User: A glutamate sits between a hydrophobic patch and a cluster of lysines and histidines on the helices of our target, an HPt domain-containing protein from Flavobacteriaceae. How does a nanobody suit that surface?

The target: MEQPNLNYVHKLADGNTEFLNQFISIIKSEFPEENETYINAVNAKDNKASAEIVHKLKHKFNILGLEKAYGLAVTYEEQLLKGTYDLHTEFKLILEKITTYLKTI

The starting nanobody: QVQLVESGGGLVQAGGSLRLSCAASGYISDSYLMGWFRQAPGKEREGVAAMSLTGGGTLYADSVKGRFTISRDKGKNTVYLQMDSLKPEDTATYYCAALAPSSDFEARFQWGQGTQVTVSS

In silico complex, binder last:
Amino acid sequence: MEQPNLNYVHKLADGNTEFLNQFISIIKSEFPEENETYINAVNAKDNKASAEIVHKLKHKFNILGLEKAYGLAVTYEEQLLKGTYDLHTEFKLILEKITTYLKTI
Amino acid sequence: QVQLVESGGGLVQAGGSLRLSCAASGYISDSYLMGWFRQAPGKEREGVAAMSLTGGGTLYADSVKGRFTISRDKGKNTVYLQMDSLKPEDTATYYCAALAPSSDFEARFQWGQGTQVTVSS
């Protein structure tokens, strides 16, 4: 089971502690709003809005080293455009894992 | 693949200003981060400024905070770097970069060809 991590963020910062801290801060500030947007869009069964926010959220999966979750998000985005929500429960669990992780950094 | 073209470099005296542009050809909506890096002769490439394309958050190297401003033209796939109060130590080749999704960590950045900025004393 993959876990969120900052390995990629550390490579981007390349030893610059302030760059690292600012990048972490951006992730921490953006993710809760994106998470809330996802829940609201799915609750409304708004296919386009749900796909759009999943598209944005998969970037957070990528930067946090969640490669399997990124692949799931690509598939889920396509399903949402067709009105299929079958991956919602699995996707929500990934968002909860990220939420918990971001509290520890 | 995204292709990135930098422009706006040149020769300027210390204290002057330049505005760099990075035009992206292709579809950049899959990029999370776009930014500017620089490399002086004989030195390693270093990050200068970057911004999140999803939330608009920005980050800057300490050496440029308060002097450089990164921005984006939402309608034109273009990222800018406004460079004010330039110093001779800002002399470098400036590269635009876009972070794209990839399973290969080293292939995630797409790089432009670079534009030269020279700041004379």

Reply: That glutamate is target Glu30. Every structure and binding verdict here comes from computed models of the interface, not from measurement. Numbering runs sequentially along each chain, not by an antibody scheme. Mutations are always in the binder, and the residues they contact are the target's.

User: The first step is G57H+P101S. Gly57 in CDR2 grazes Ile26 and Glu30, and Pro101 in CDR3 grazes Tyr70. Is binding tightened or loosened?

Reply: Seemingly neither, in the prediction. His57 packs against Ile26 and hydrogen-bonds to Glu30, while Ser101 bonds to His59 and Asn62. Binder Phe105 leaves Tyr8, perhaps offsetting those gains. The starting design remains the current lead.

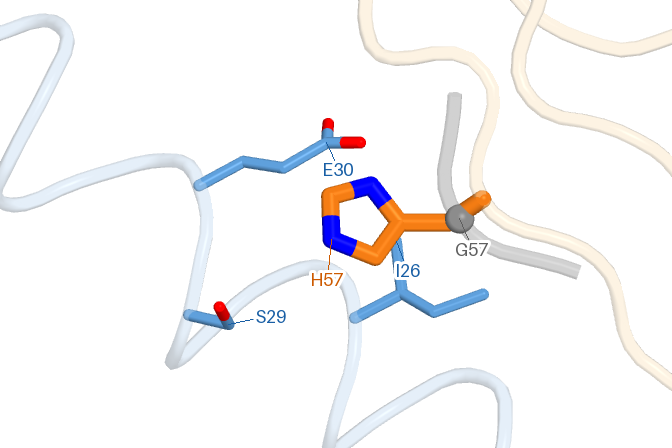
G57H beside target Ile26 and Glu30, with the old side chain gray, the new one orange and target residues blue. Only one of the repeated predictions is pictured each time, with dashes for its possible hydrogen bonds; a bond that most other predictions lack is treated as absent in the text.

User: Phe105 in CDR3 rests against Tyr8. Is F105S enhancing, neutral or detrimental?

Reply: Detrimental to predicted affinity, and no reliable pose emerges. The phenyl ring may help seat the loop in a way that little serine cannot.

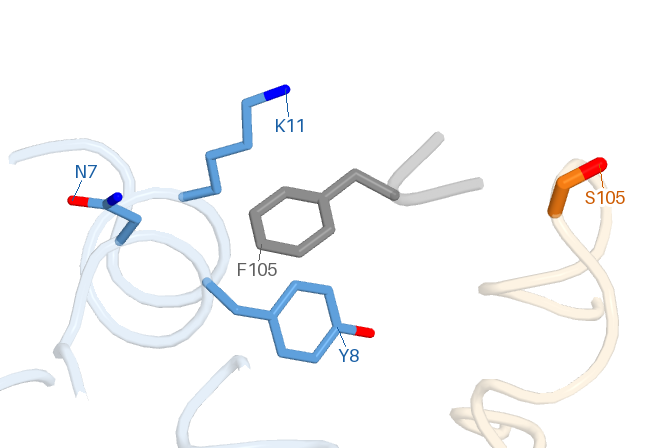
F105S overlaid on the earlier pose, near target Tyr8 and Lys11.

User: In CDR2, Thr54 leans on Lys56; in CDR3, Ala107 has no lasting contact. Which way does affinity move with T54S+A107P?

Reply: Sharply upward, in the model, making this the current lead. Ser54 hydrogen-bonds to Glu34, and Pro107 nestles against Tyr8, Lys11 and Leu12. Proline plausibly stiffens the loop while covering nonpolar surface, but neither mutation can be credited alone.

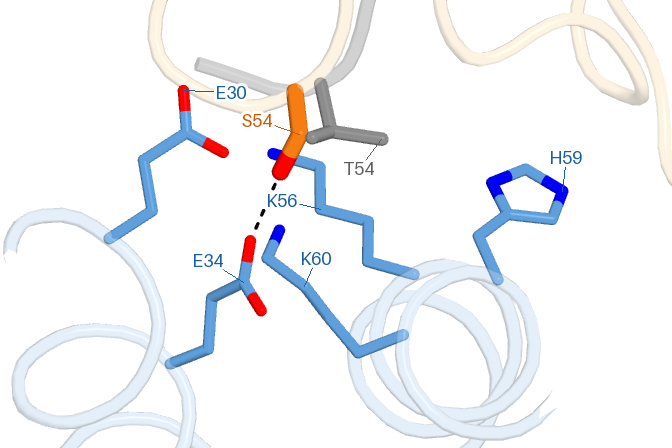
T54S among target Glu30, Glu34 and Lys56.

User: S54K replaces that serine bonded to Glu34. Stronger or weaker than the current lead?

Reply: Much weaker, as predicted. Lys54 contacts His59 instead of Glu34. Its length and positive charge probably suit the neighborhood of target Lys56 and Lys60 poorly.

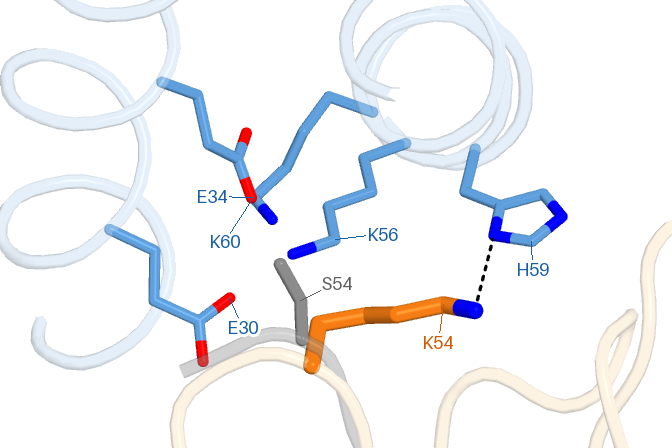
S54K near target Glu34, Lys56, His59 and Lys60.

User: Asp30 in CDR1 hydrogen-bonds to His55 and, through a backbone bond, His59. Does D30Q tighten or loosen binding?

Reply: Neither, by the look of the model, so the lead stands. Gln30 only brushes those histidines, suggesting that these bonds are dispensable in this design.

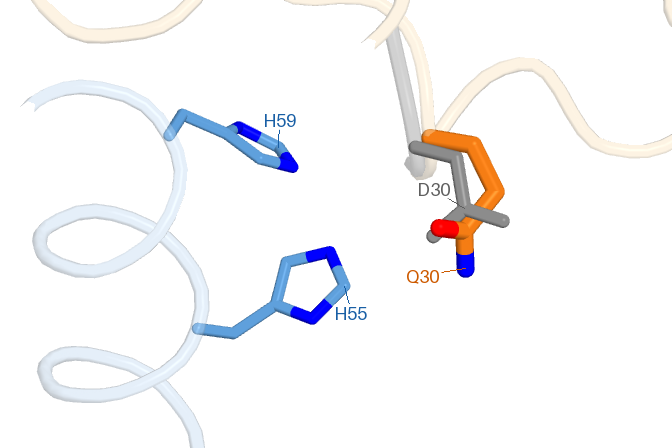
D30Q beside target His55 and His59.

User: How would you classify G57T, at the glycine skimming Ile26 and Glu30?

Reply: As strongly detrimental to computed affinity. Thr57 packs on Ile26 and bonds to Glu30, so the contacts don't explain the loss.

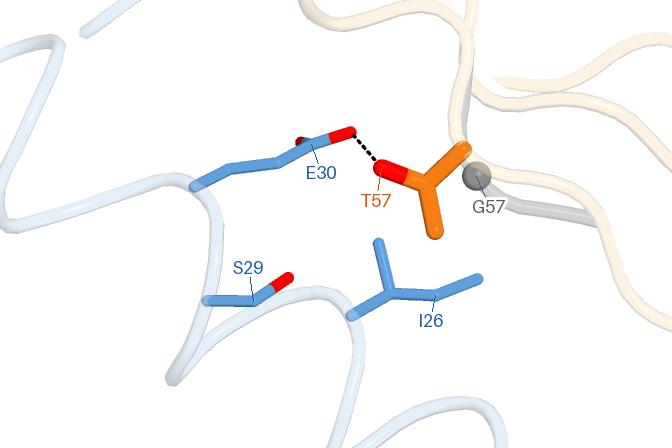
G57T near target Ile26 and Glu30.

User: S29G+G57P changes that glycine and CDR1's Ser29, which has a backbone bond to His55. Where does affinity go?

Reply: Far downward, in the prediction, with no dependable pose. Glycine could slacken CDR1, or proline could distort CDR2; the pair leaves the cause open.

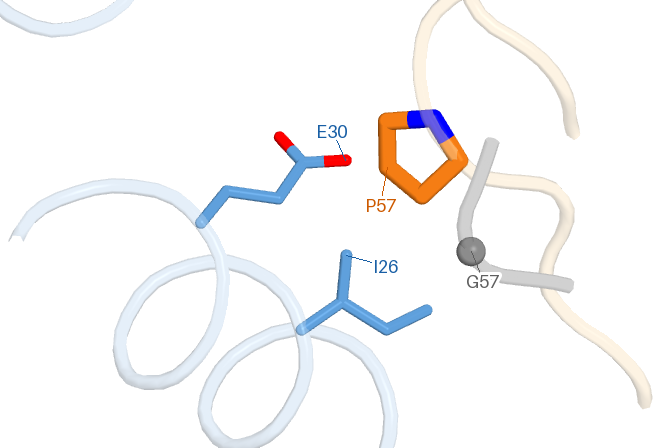
G57P near target Ile26 and Glu30.

User: Ser52 in CDR2 hydrogen-bonds to Glu30. Is S52H a stronger or weaker binder?

Reply: Predicted to be much weaker, without a settled pose. An imidazole is probably too bulky where a small hydroxyl meets the carboxylate.

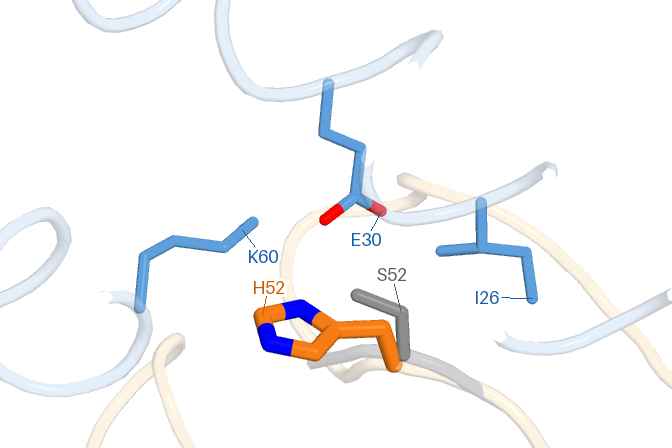
S52H overlaid on the earlier pose, near target Ile26, Glu30 and Lys60.

User: CDR2's Leu59 packs against Gln22, Phe23 and Ile26, while Phe105 now lies along Asn62, Gly65, Leu66 and Glu67. Tighter or looser with L59Y+F105M?

Reply: Much looser, the model suggests, and the pose is uncertain. Tyrosine may crowd the hydrophobic patch, or methionine may be a poor substitute for a flat ring.

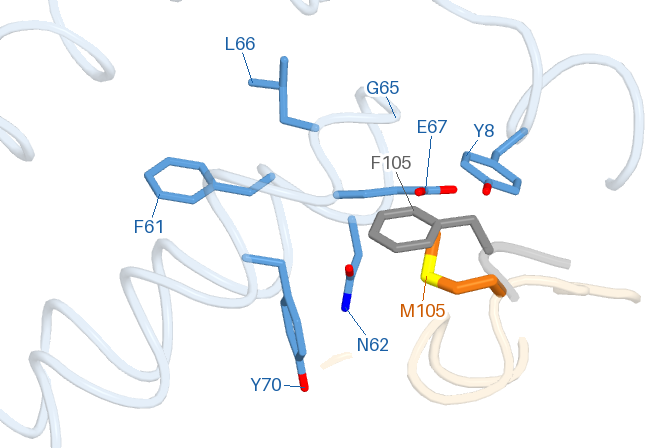
F105M near target Asn62, Gly65, Leu66 and Glu67.

User: Tyr32 in CDR1 bonds to Tyr8 and packs against it, His59 and Ile63; CDR3's Ala100 hardly reaches Tyr8. How does Y32A+A100F rate?

Reply: Severely detrimental to predicted binding. Ala32 keeps only Ile63, and Phe100 still hardly reaches Tyr8. Losing the tyrosine seems the likelier cause, though it isn't isolated.

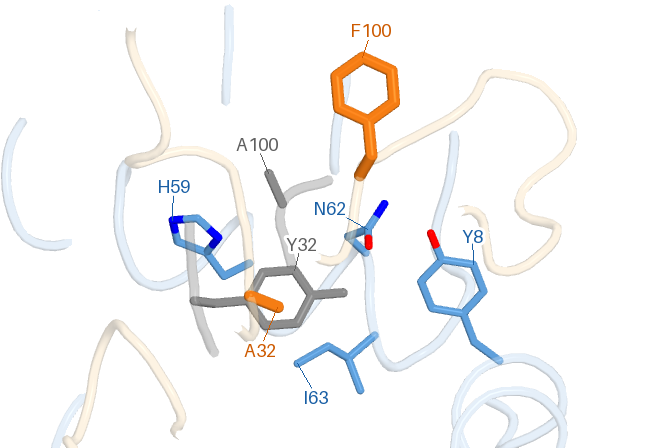
Y32A+A100F near target Tyr8, His59 and Ile63.

User: CDR1's Leu33 touches Phe23, and Pro101 now sits against His59, Asn62 and Tyr70. Which direction with L33A+P101A?

Reply: Downward, by prediction. Ala33 loses Phe23, Ala101 merely skims His59, and binder Asp30 loses its histidine bonds. Trimming both side chains likely leaves the interface underpacked.

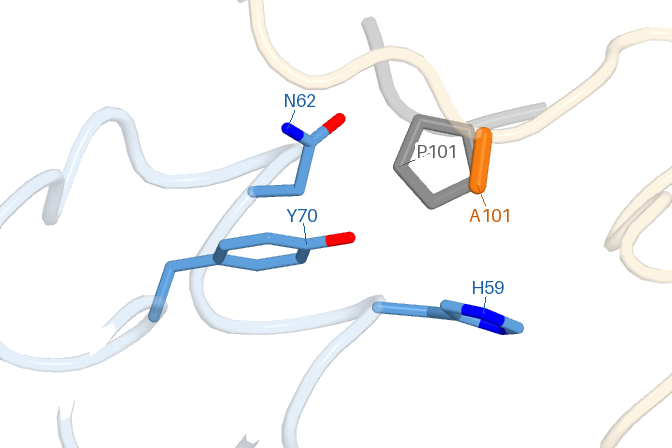
P101A near target His59, Asn62 and Tyr70.

User: G57S puts serine at the glycine grazing Ile26 and Glu30. Stronger or weaker?

Reply: Weaker in the model, though less so than threonine. Ser57 packs against both and hydrogen-bonds to Glu30, so again contacts offer no explanation. The current loop may prefer glycine's flexibility; histidine's neutral result came in the starting design, alongside another mutation.

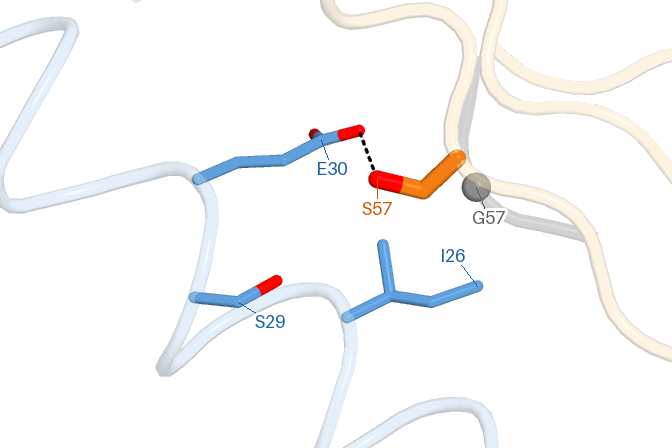
G57S beside target Ile26 and Glu30.

User: S52N+F105W alters the serine bonded to Glu30 and the ring lying along Asn62 and Glu67. Is binding tightened or loosened?

Reply: Greatly loosened, going by the prediction, with no trustworthy pose. Both replacements are larger, and either might overfill its space.

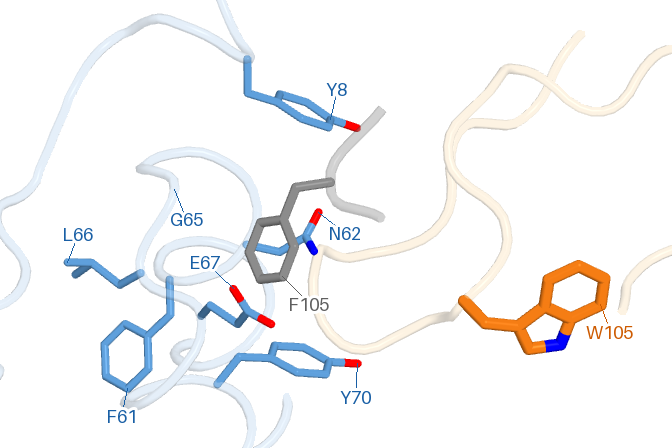
F105W overlaid on the earlier pose, near target Asn62, Glu67 and Tyr70.

User: Gly55 in CDR2 makes a backbone hydrogen bond to Glu30. Is G55T enhancing, neutral or detrimental?

Reply: Highly detrimental, as computed. Thr55 bonds to and packs against Glu30, but binder Asp62 loses a backbone bond to Glu18. A branched residue may strain a turn that suits glycine.

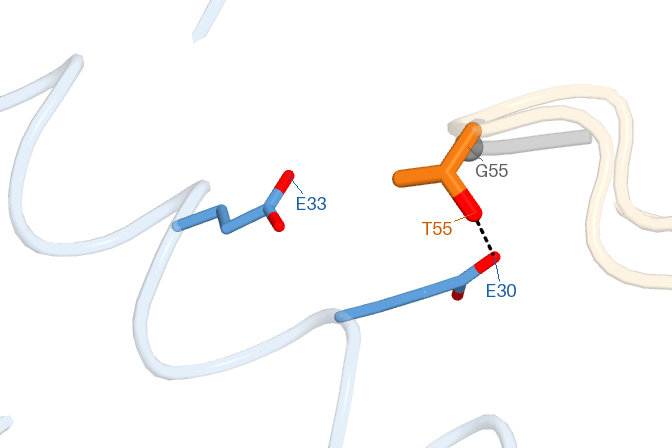
G55T beside target Glu30 and Glu33.

User: Leu59 covers Gln22, Phe23 and Ile26, and CDR3's Leu99 touches Leu12. Where does L59Y+L99M take affinity?

Reply: Steeply downward, in the model. Tyr59 trades Phe23 for Glu18 and Phe19, Met99 adds Tyr8 and Ile63, and binder Ser54 loses Glu34. The bigger side chains may shift the whole nanobody.

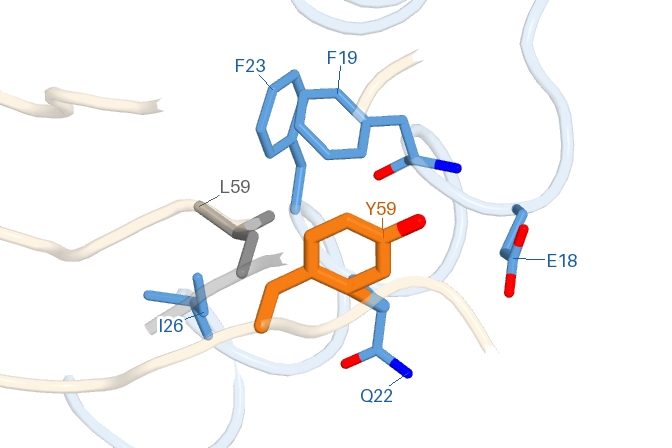
L59Y near target Glu18, Phe19, Gln22, Phe23 and Ile26.

User: Ser31 in CDR1 just brushes His59. Is S31V stronger or weaker?

Reply: Stronger, by prediction, and it becomes the current lead. Val31 makes no persistent target contact, but binder Asp30 swaps its backbone bond to His59 for a side-chain one. The benefit may be indirect, through loop shape.

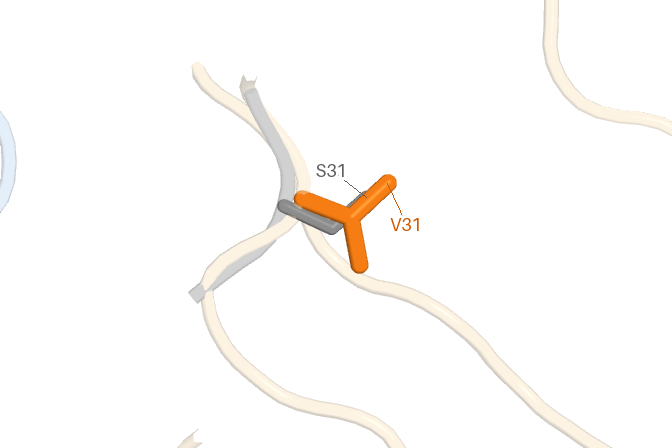
S31V, with no target residue close enough to draw.

User: Asp30 now bonds to His55 and His59 and forms a salt bridge with Lys58; Pro101 meets His59, Asn62 and Tyr70. Tighter or looser with D30S+P101L?

Reply: Looser, the prediction suggests. Ser30 only grazes His59, and Leu101 exchanges Tyr70 for Tyr8 and Ile63. Binder Tyr32 loses Tyr8 and His59. Since glutamine was tolerated at position 30 earlier, leucine displacing Tyr32 is a plausible, unproven cause.

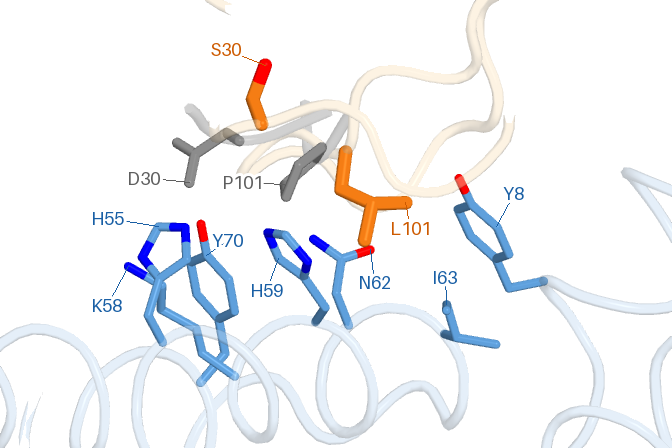
D30S+P101L near target Tyr8, His55, Lys58, His59 and Tyr70.

User: Leu59 covers Phe19, Gln22, Phe23 and Ile26, and Leu99 still touches Leu12. How would you class L59Q+L99Q?

Reply: Strongly detrimental to predicted affinity. Gln59 loses both phenylalanines, while Gln99 keeps Leu12 and bonds to Tyr8. Polar amides probably suit these greasy surfaces poorly.

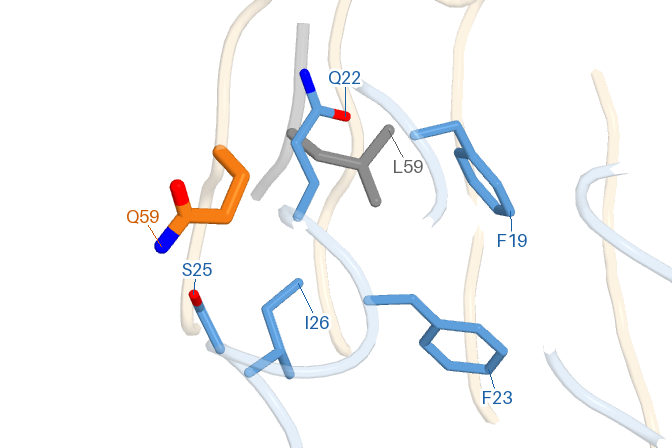
L59Q near target Phe19, Gln22, Phe23 and Ile26.

User: Which design comes out best, and what does this target want?

Reply: The best carries S31V+T54S+A107P, with a confidently modelled interface and far better predicted binding than the start.

Its sequence: QVQLVESGGGLVQAGGSLRLSCAASGYISDVYLMGWFRQAPGKEREGVAAMSLSGGGTLYADSVKGRFTISRDKGKNTVYLQMDSLKPEDTATYYCAALAPSSDFEPRFQWGQGTQVTVSS

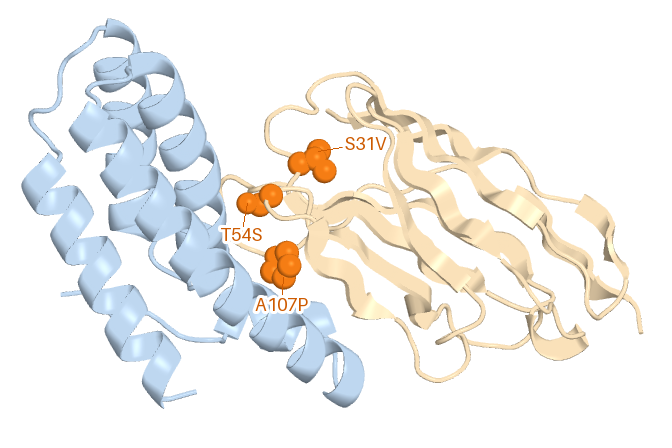
The final complex, with the target pale blue, the binder pale orange and side chains that differ from the start as orange spheres.

The predictions favor a compact CDR2: binder Ser52 and the backbones of Gly55 and Gly57 bonding to target Glu30, with Ser54 reaching Glu34. They favor nonpolar side chains on the hydrophobic patches: binder Leu59 and Leu33 around target Phe23, and Leu99, Pro107 and Phe109 around Leu12. Rings suit the remaining surface, with binder Tyr32 against target His59 and Ile63, and Pro101 and Phe105 against Tyr70, though much of this evidence comes from paired mutations. Valine is favored at binder position 31, while position 30 tolerates glutamine.

They argue against bulk at binder position 52, lysine at 54, threonine at 55, serine or threonine at 57, and replacing Leu59 or Phe105. Extra contacts alone are no sign of better predicted binding.